# Side-chain changes in a nanobody designed against a Sel1 repeat protein

The target was a bacterial Sel1 repeat family protein.

Target sequence: MNETPSPRPLSQAGEEDKTRLLPPAGEERVEKFRATLVGSEPPAGASLALQTLWWEAKGDWQKAHACAQKDEGLTGSIVHAYLHRKEGDLSNARYWYNRAGRPPVEGPFEDEWAALAAELLSA

Starting nanobody, numbered sequentially along the chain: QLQLVESGGGLVQAGGSMRLSCAASRNIDHLVTGWHRQAPGKQRELVAKIYYFLPDYADSVKGRFTISRDNTKNTVYLQMNSLKVEDTAVYYCAAKRASSDKYYWGQGTQVTVSS

Here is the predicted structure of the unmutated complex.
């Protein structure tokens, strides 16, 4: 059963049918990705958007931002928005959310990180 | 402005334990938070930090100290076990944004480990 807590606009990308916030497989993929944070480098083959989230969770803003800037598509825009929301630059975050075609996100940063990771890992 | 207030310091025998607390005046879930210490005549050094769910420790305290954070109470803790005389220092709570090198500092709390 996936009648997950509160759906977020970002966590619903590409998936329509909800039973919970994240399907059990999606939660497992996010936890596997999160477990890689013990290492010194992002997982081999991770997209630029996933690398953005990875470096941000490591606390390396400069590498995270560089990865986001290299991804000129919608996935780059949405992780870019997350970076600026977290640093408190809300006007810049709104610009990137708009460029990604999504409403600005509010609420706990860890929830947004996990939702973005789930979306990007399922693509 | 973010304010950080440490508590829990004091005198302890070598081998003993002590827990430091740092109360923040605002939400800290988006910040790198942690503890630095400064012994007499030495430079301030990182002891432990936590960002999201990822703690990180100085080599000298690994296995003996545990950092944790309770975002609902805006509080960061440092559990210090197996204390050694060389752990004697003023301990400072610190916070910063990951995107910045600017720190918010607490006032410091003295920890003295006697043999």
């Amino acid at each position: 059963m996936n009648e997950t807590p509160s759906p977020r606009p970002l966590s619903q990308a590409g998936e329509e049918d909800k039973t919970r916030l994240l399907p059990p497989a999606g939660e497992e993929r996010v936890e596997k990705f999160r477990a890689t944070l013990v290492g010194s480098e992002p997982p081999a083959g991770a997209s630029l958007a996933l690398q953005t989230l990875w470096w941000e969770a490591k606390g390396d803003w400069q590498k995270a931002h560089a990865c986001a800037q290299k991804d000129e598509g919608l996935t780059g825009s949405i992780v870019h928005a997350y970076l600026h929301r977290k640093e408190g630059d809300l006007s810049n975050a709104r610009y990137w959310y708009n460029r990604a075609g999504r409403p600005p996100v509010e609420g706990p940063f860890e929830d947004e990180w996990a939702a973005l990771a789930a979306e990007l890992l399922s693509a | 402005q973010l304010q950080l207030v440490e508590s829990g310091g004091g005198l302890v025998q070598a081998g003993g334990s002590m827990r430091l607390s740092c109360a923040a005046s605002r939400n800290i879930d988006h910040l790198v938070t942690g503890w630095h210490r400064q012994a007499p005549g030495k430079q301030r050094e990182l002891v432990a930090k936590i960002y999201y769910f990822l703690p990180d420790y100085a080599d000298s305290v690994k296995g003996r100290f545990t950092i944790s954070r309770d975002n609902t109470k805006n509080t960061v803790y440092l559990q210090m076990n197996s204390l050694k005389v060389e752990d004697t220092a003023v301990y400072y709570c610190a916070a910063k944004r990951a995107s910045s090198d600017k720190y918010y500092w607490g006032q410091g709390t003295q920890v003295t480990v006697s043999s």

All structures and effects on binding described here were computed, not measured.

## CDR1 and its neighbours near target Lys86 and Phe109

What H30N and Y52H did together was boost predicted binding over the starting sequence. In CDR1, Asn30 kept the histidine's contacts with target Lys86 and Phe109 and added a hydrogen bond to the Lys86 backbone, while binder Arg97 lost its own bond to that backbone. In CDR2, the smaller His52 gave up the tyrosine's hydrogen bonds to target Glu56 and Tyr82, but still bonded to Lys86 and lay against Ala57, Glu110 and Trp113. Neither change could be credited alone, and both entered the parent sequence, on which the next variant was built.

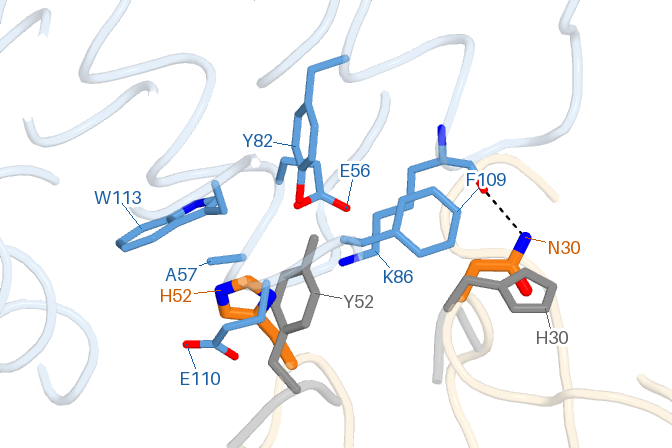
H30N and Y52H, with old side chains in gray, new ones in orange, and target residues including Glu56, Lys86, Phe109 and Trp113 in blue. Throughout, dashed lines are the polar contacts of just the one model drawn; the text counts only contacts that most of the models share.

Predicted binding by the V32I variant surpassed that of the parent sequence. Val32 in CDR1 had made no consistent contact with the target, whereas isoleucine, larger by one carbon, just reached target Gly59. It may have filled a small gap, although so faint a contact explained little. Ile32 was carried forward.

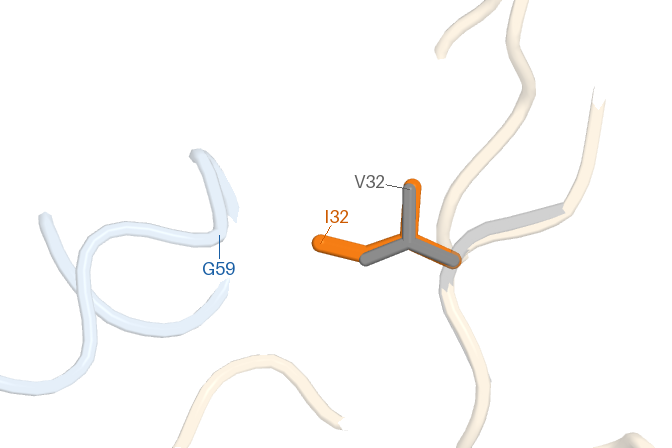
V32I beside target Gly59.

Judged against the parent sequence, the variant with N30L and S99V had a far looser modelled hold on the target. Asn30 had hydrogen-bonded to the backbone of target Lys86, and Ser99 in CDR3 to target Glu87. Neither hydrocarbon replacement could supply such a bond, but the variant could not be placed reliably, and the cost could not be assigned to either change. Both were dropped.

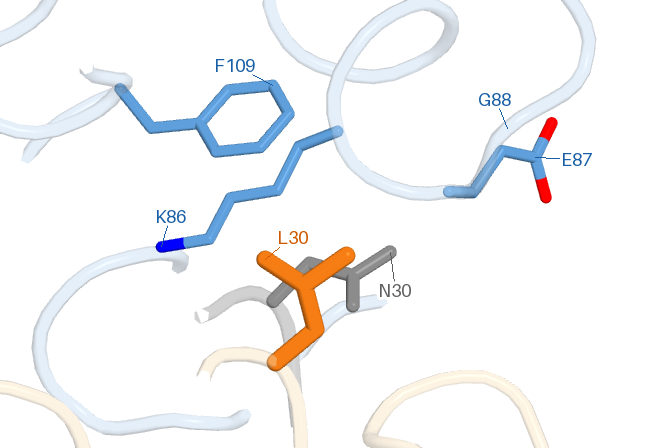
N30L with target Lys86, Glu87, Gly88 and Phe109.

The effect of D29E on computed binding was favorable. Asp29 in CDR1 had simply rested against target Phe109. Glu29 contacted target Pro108 as well and hydrogen-bonded to the backbone of Phe109 and Glu110. Since the charge was unchanged, the gain probably came from reach, with the extra methylene bringing the carboxylate up to the backbone NH groups. Glu29 joined the parent sequence.

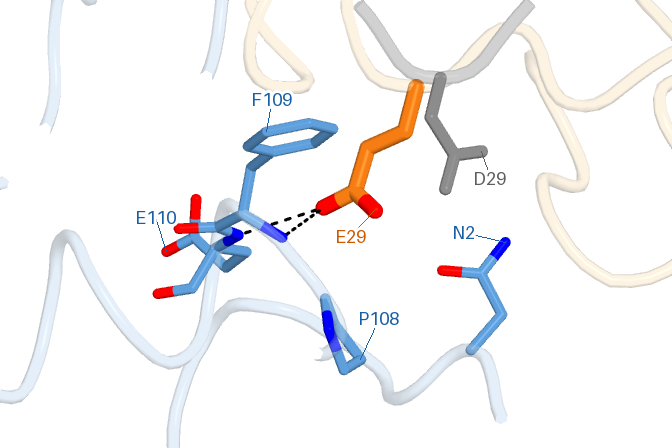
D29E with target Asn2, Pro108, Phe109 and Glu110.

## CDR2 at target Glu56 and CDR3 at target Glu87

For Y51W, the predicted effect was strongly unfavorable for binding. Tyr51 in CDR2 had hydrogen-bonded to target Glu56 while lying against Glu56, Ala57, Gly59 and Lys86. Tryptophan kept these neighbours but bonded to the Glu56 backbone instead. Among other shifts, binder His52 lost contact with target Ala57, and binder Ala98 with target Gly59, suggesting that the larger ring disturbed the surrounding fit. Tyr51 stayed.

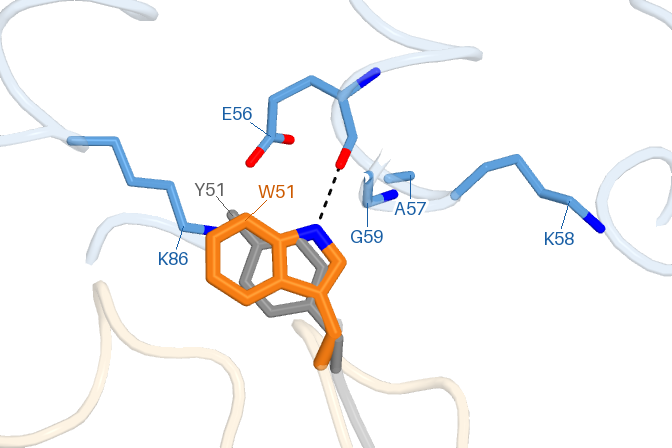
Y51W with target Glu56, Ala57, Lys58, Gly59 and Lys86.

What S99I did, basically, was reduce predicted binding sharply. Isoleucine still touched target Trp61 and Glu87, but it lacked the hydroxyl for serine's hydrogen bond to Glu87, and binder Ala98 came away from target Gly59. A branched hydrocarbon was probably a poor neighbour for the carboxylate, and the parent sequence kept Ser99.

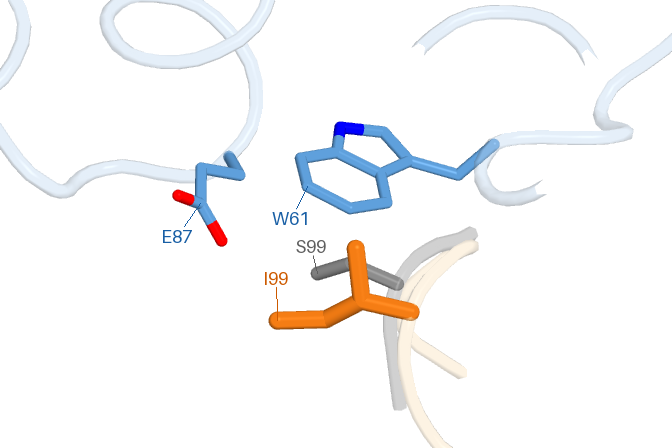
S99I beside target Trp61 and Glu87.

Modelled binding by the Y51I variant trailed far behind that of the parent sequence. Isoleucine touched only target Lys58, losing both the hydrogen bond to Glu56 and the packing of the tyrosine ring. New hydrogen bonds from binder His52 to target Glu56 and Lys86 did not make up the difference. A short, branched side chain apparently could not cover this surface, and the change was not kept.

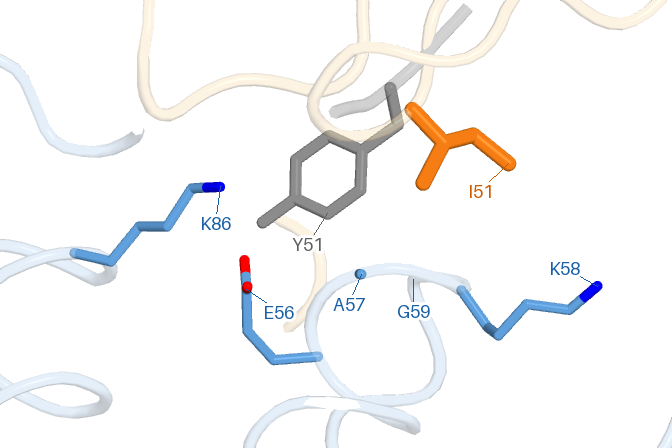
Y51I with target Glu56 through Gly59, and Lys86.

Compared with the parent sequence, the S99F variant was expected to hold the target far more loosely. No dependable bound arrangement emerged, so there were no new contacts to interpret. Phenylalanine removed the hydroxyl that had bonded to target Glu87 and may also have been too large for the space beside target Trp61. It was set aside.

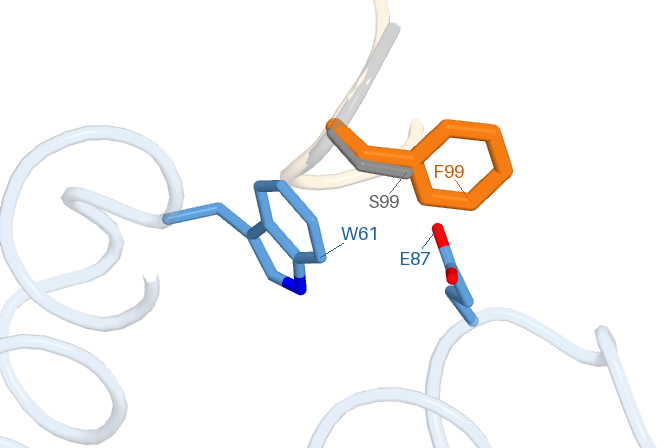
S99F with target Trp61 and Glu87.

The effect of S99M on predicted binding was severely detrimental. Here too, the nanobody's position on the target was uncertain. Methionine is flexible and unbranched, so rigidity and branching seemed insufficient to explain the pattern at this position. Every replacement had added bulk and removed the hydroxyl, and either could have mattered. Ser99 remained.

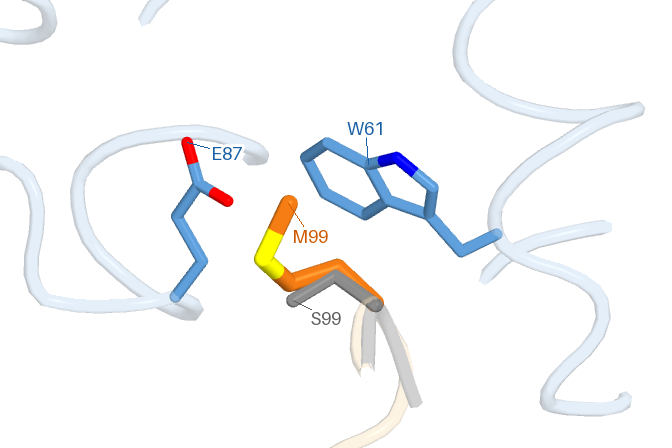
S99M next to target Trp61 and Glu87.

Y51F came out as unfavorable for computed binding. Phenylalanine preserved the ring's contacts with target Glu56, Ala57, Gly59 and Lys86 but could not hydrogen-bond to Glu56. Because the two side chains differ only by a hydroxyl, this was good evidence that the bond contributed. The loss was milder than with isoleucine or tryptophan, suggesting that a ring of this size had value too. Tyrosine was retained.

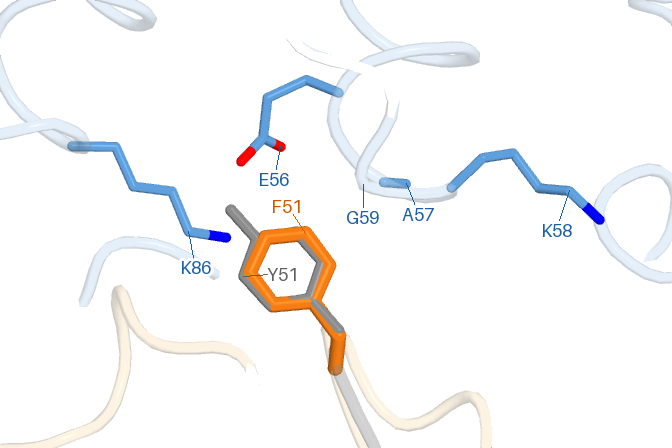
Y51F among target Glu56, Ala57, Lys58, Gly59 and Lys86.

## The loops around target Gly59, Glu56 and Glu110

What A98S did was greatly reduce predicted binding. Ala98 in CDR3 had sat against target Gly59, where the absence of a side chain allows a close approach. The serine variant gave no trustworthy model of the complex, so contacts could not explain the loss. One possibility was that the snug site offered a hydroxyl neither room nor a partner. Ala98 stayed.

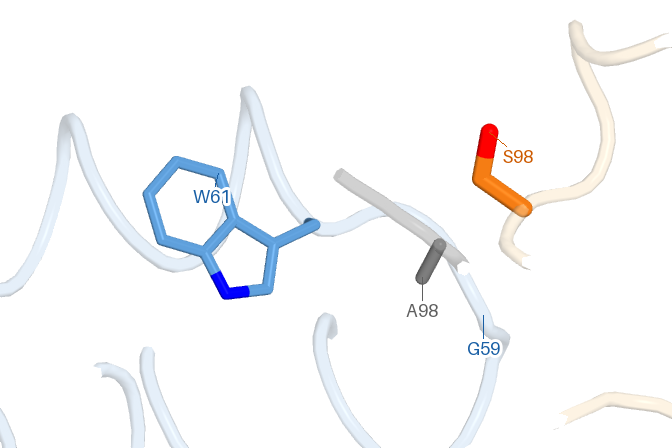
A98S near target Gly59 and Trp61.

Computed binding by the H52D variant trailed that of the parent sequence. In the parent, His52 lay against target Ala57 and Trp113 and hydrogen-bonded to Glu110. Aspartate exchanged these contacts for a salt bridge with target Lys86, but also placed its negative charge close to target Glu56. Repulsion and lost contacts probably outweighed the new ion pair, a reminder that a charge acts on all its neighbours. His52 was kept.

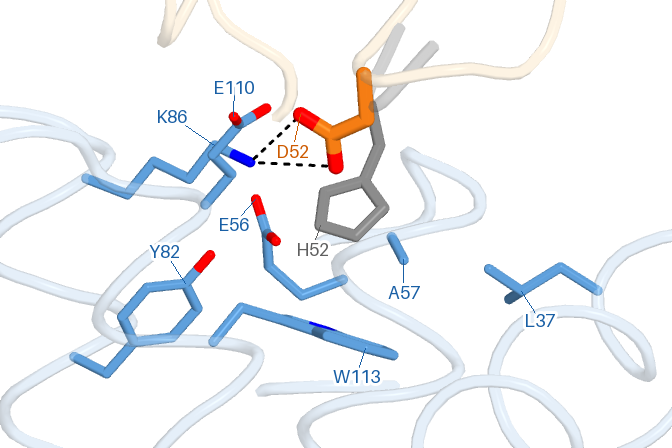
H52D with target residues including Glu56, Ala57, Lys86, Glu110 and Trp113.

Judged against the parent sequence, the E29L variant's predicted hold on the target was much looser. Leucine only grazed target Lys86 and Phe109, with no polar group to take over glutamate's hydrogen bonds to the backbone of Phe109 and Glu110. Despite the aromatic neighbour, this site appeared to reward a hydrogen-bond acceptor over a hydrophobic side chain. Glu29 remained.

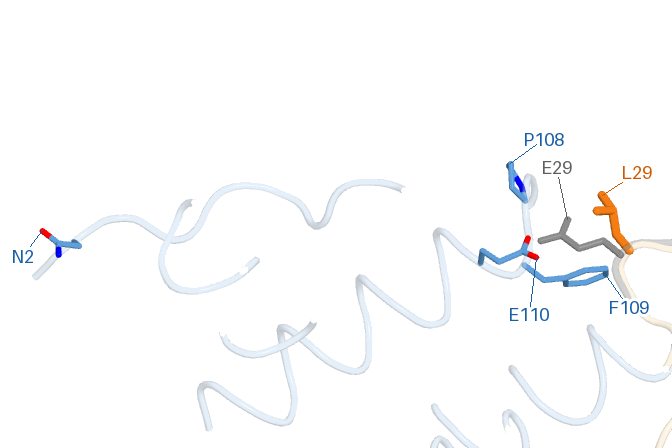
E29L beside target Asn2, Pro108, Phe109 and Glu110.

The joint effect of F53L and A98H on modelled binding was highly detrimental. Phe53 in CDR2 had no persistent target contact in the parent sequence, while Ala98 touched target Gly59. Crowding by histidine was plausible, given the result with serine there, but the variant could not be positioned with confidence and neither change was tested alone. Both were discarded.

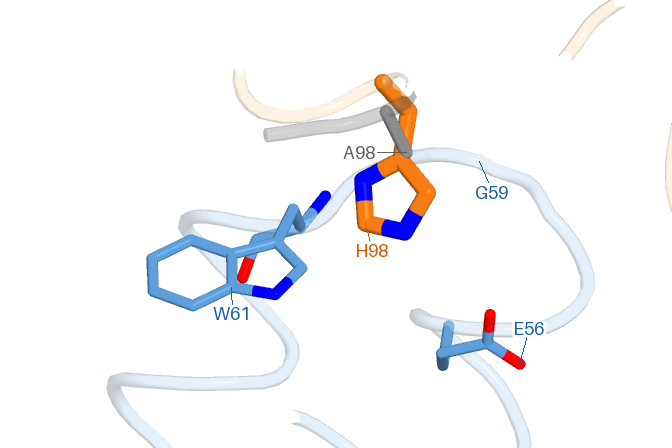
A98H with target Glu56, Gly59 and Trp61.

For Y51E, the computed effect was very unfavorable for binding. Glutamate removed the aromatic ring and put a negative charge where tyrosine had hydrogen-bonded to the acidic target Glu56. Lost packing and repulsion were reasonable explanations, though no reliable bound structure was available to support them. Tyr51 was again retained.

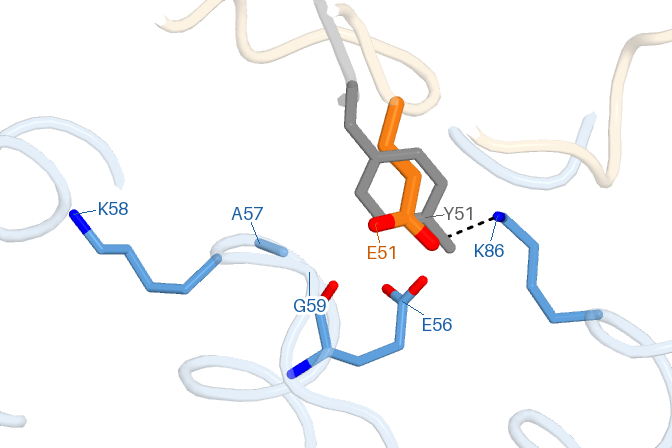
Y51E alongside target Glu56, Ala57, Lys58, Gly59 and Lys86.

Together, E29D and H52M left predicted binding about as it was. Asp29 lost the backbone hydrogen bonds and touched only target Phe109. Met52 lay against target Ala57, Glu110 and Trp113 without histidine's hydrogen bond, and binder Phe53 gained contacts with those same residues. Since aspartate had earlier fared worse than glutamate at position 29, the added packing may have offset a loss, but H52M was not examined alone. The parent sequence was unchanged.

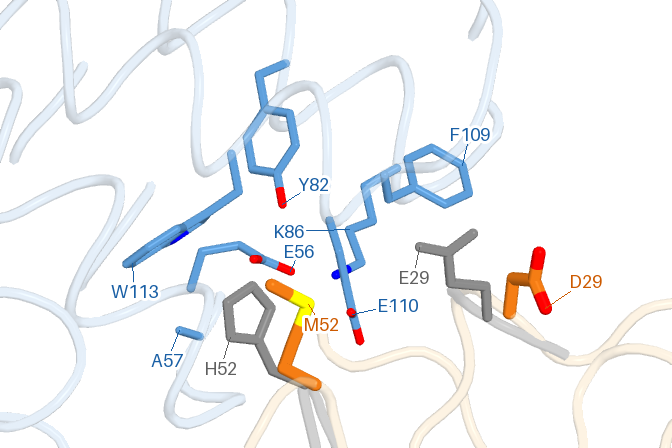
E29D and H52M with target residues including Ala57, Phe109, Glu110 and Trp113.

## The whole interface

The best design carried D29E, H30N, V32I and Y52H. It was predicted to bind far better than the starting nanobody, and its interface was modelled with moderate confidence.

Final sequence: QLQLVESGGGLVQAGGSMRLSCAASRNIENLITGWHRQAPGKQRELVAKIYHFLPDYADSVKGRFTISRDNTKNTVYLQMNSLKVEDTAVYYCAAKRASSDKYYWGQGTQVTVSS

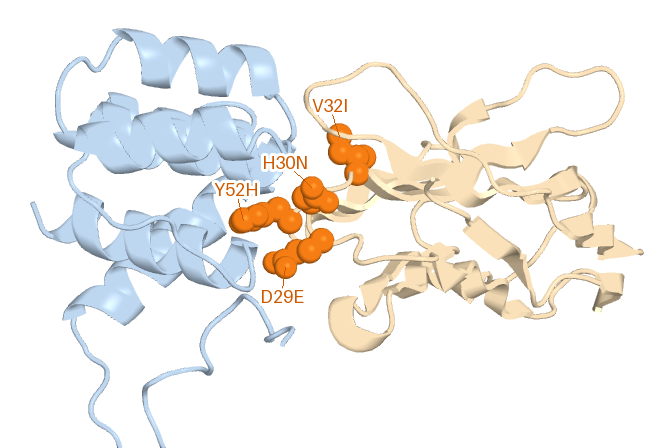
The final complex, with the target in pale blue, the binder in pale orange, and side chains that differ from the start as orange spheres.

In CDR1, the predictions favored polar side chains able to reach the target backbone: glutamate at binder position 29 for target Phe109 and Glu110, and asparagine at 30 for target Lys86, although Asn30 was introduced only together with His52. Isoleucine was preferred to valine at 32.

In CDR2, they favored tyrosine at 51, offering both a ring for the target surface around Ala57 and Gly59 and a hydroxyl for target Glu56. Position 52 suited histidine, or possibly methionine, against target Ala57 and Trp113. In CDR3, they favored small residues: alanine at 98 against target Gly59, and serine at 99 beside target Trp61 and bonded to Glu87. Binder Leu54 contacted target Leu37, and binder Arg97 bonded to the backbone of target Glu87, but neither was varied.

The predictions argued against acidic side chains at binder positions 51 and 52 near target Glu56, a larger ring or a branched hydrocarbon at 51, added bulk at 98 or 99, and hydrophobic replacements for the hydrogen-bonding residues at 29 and 99.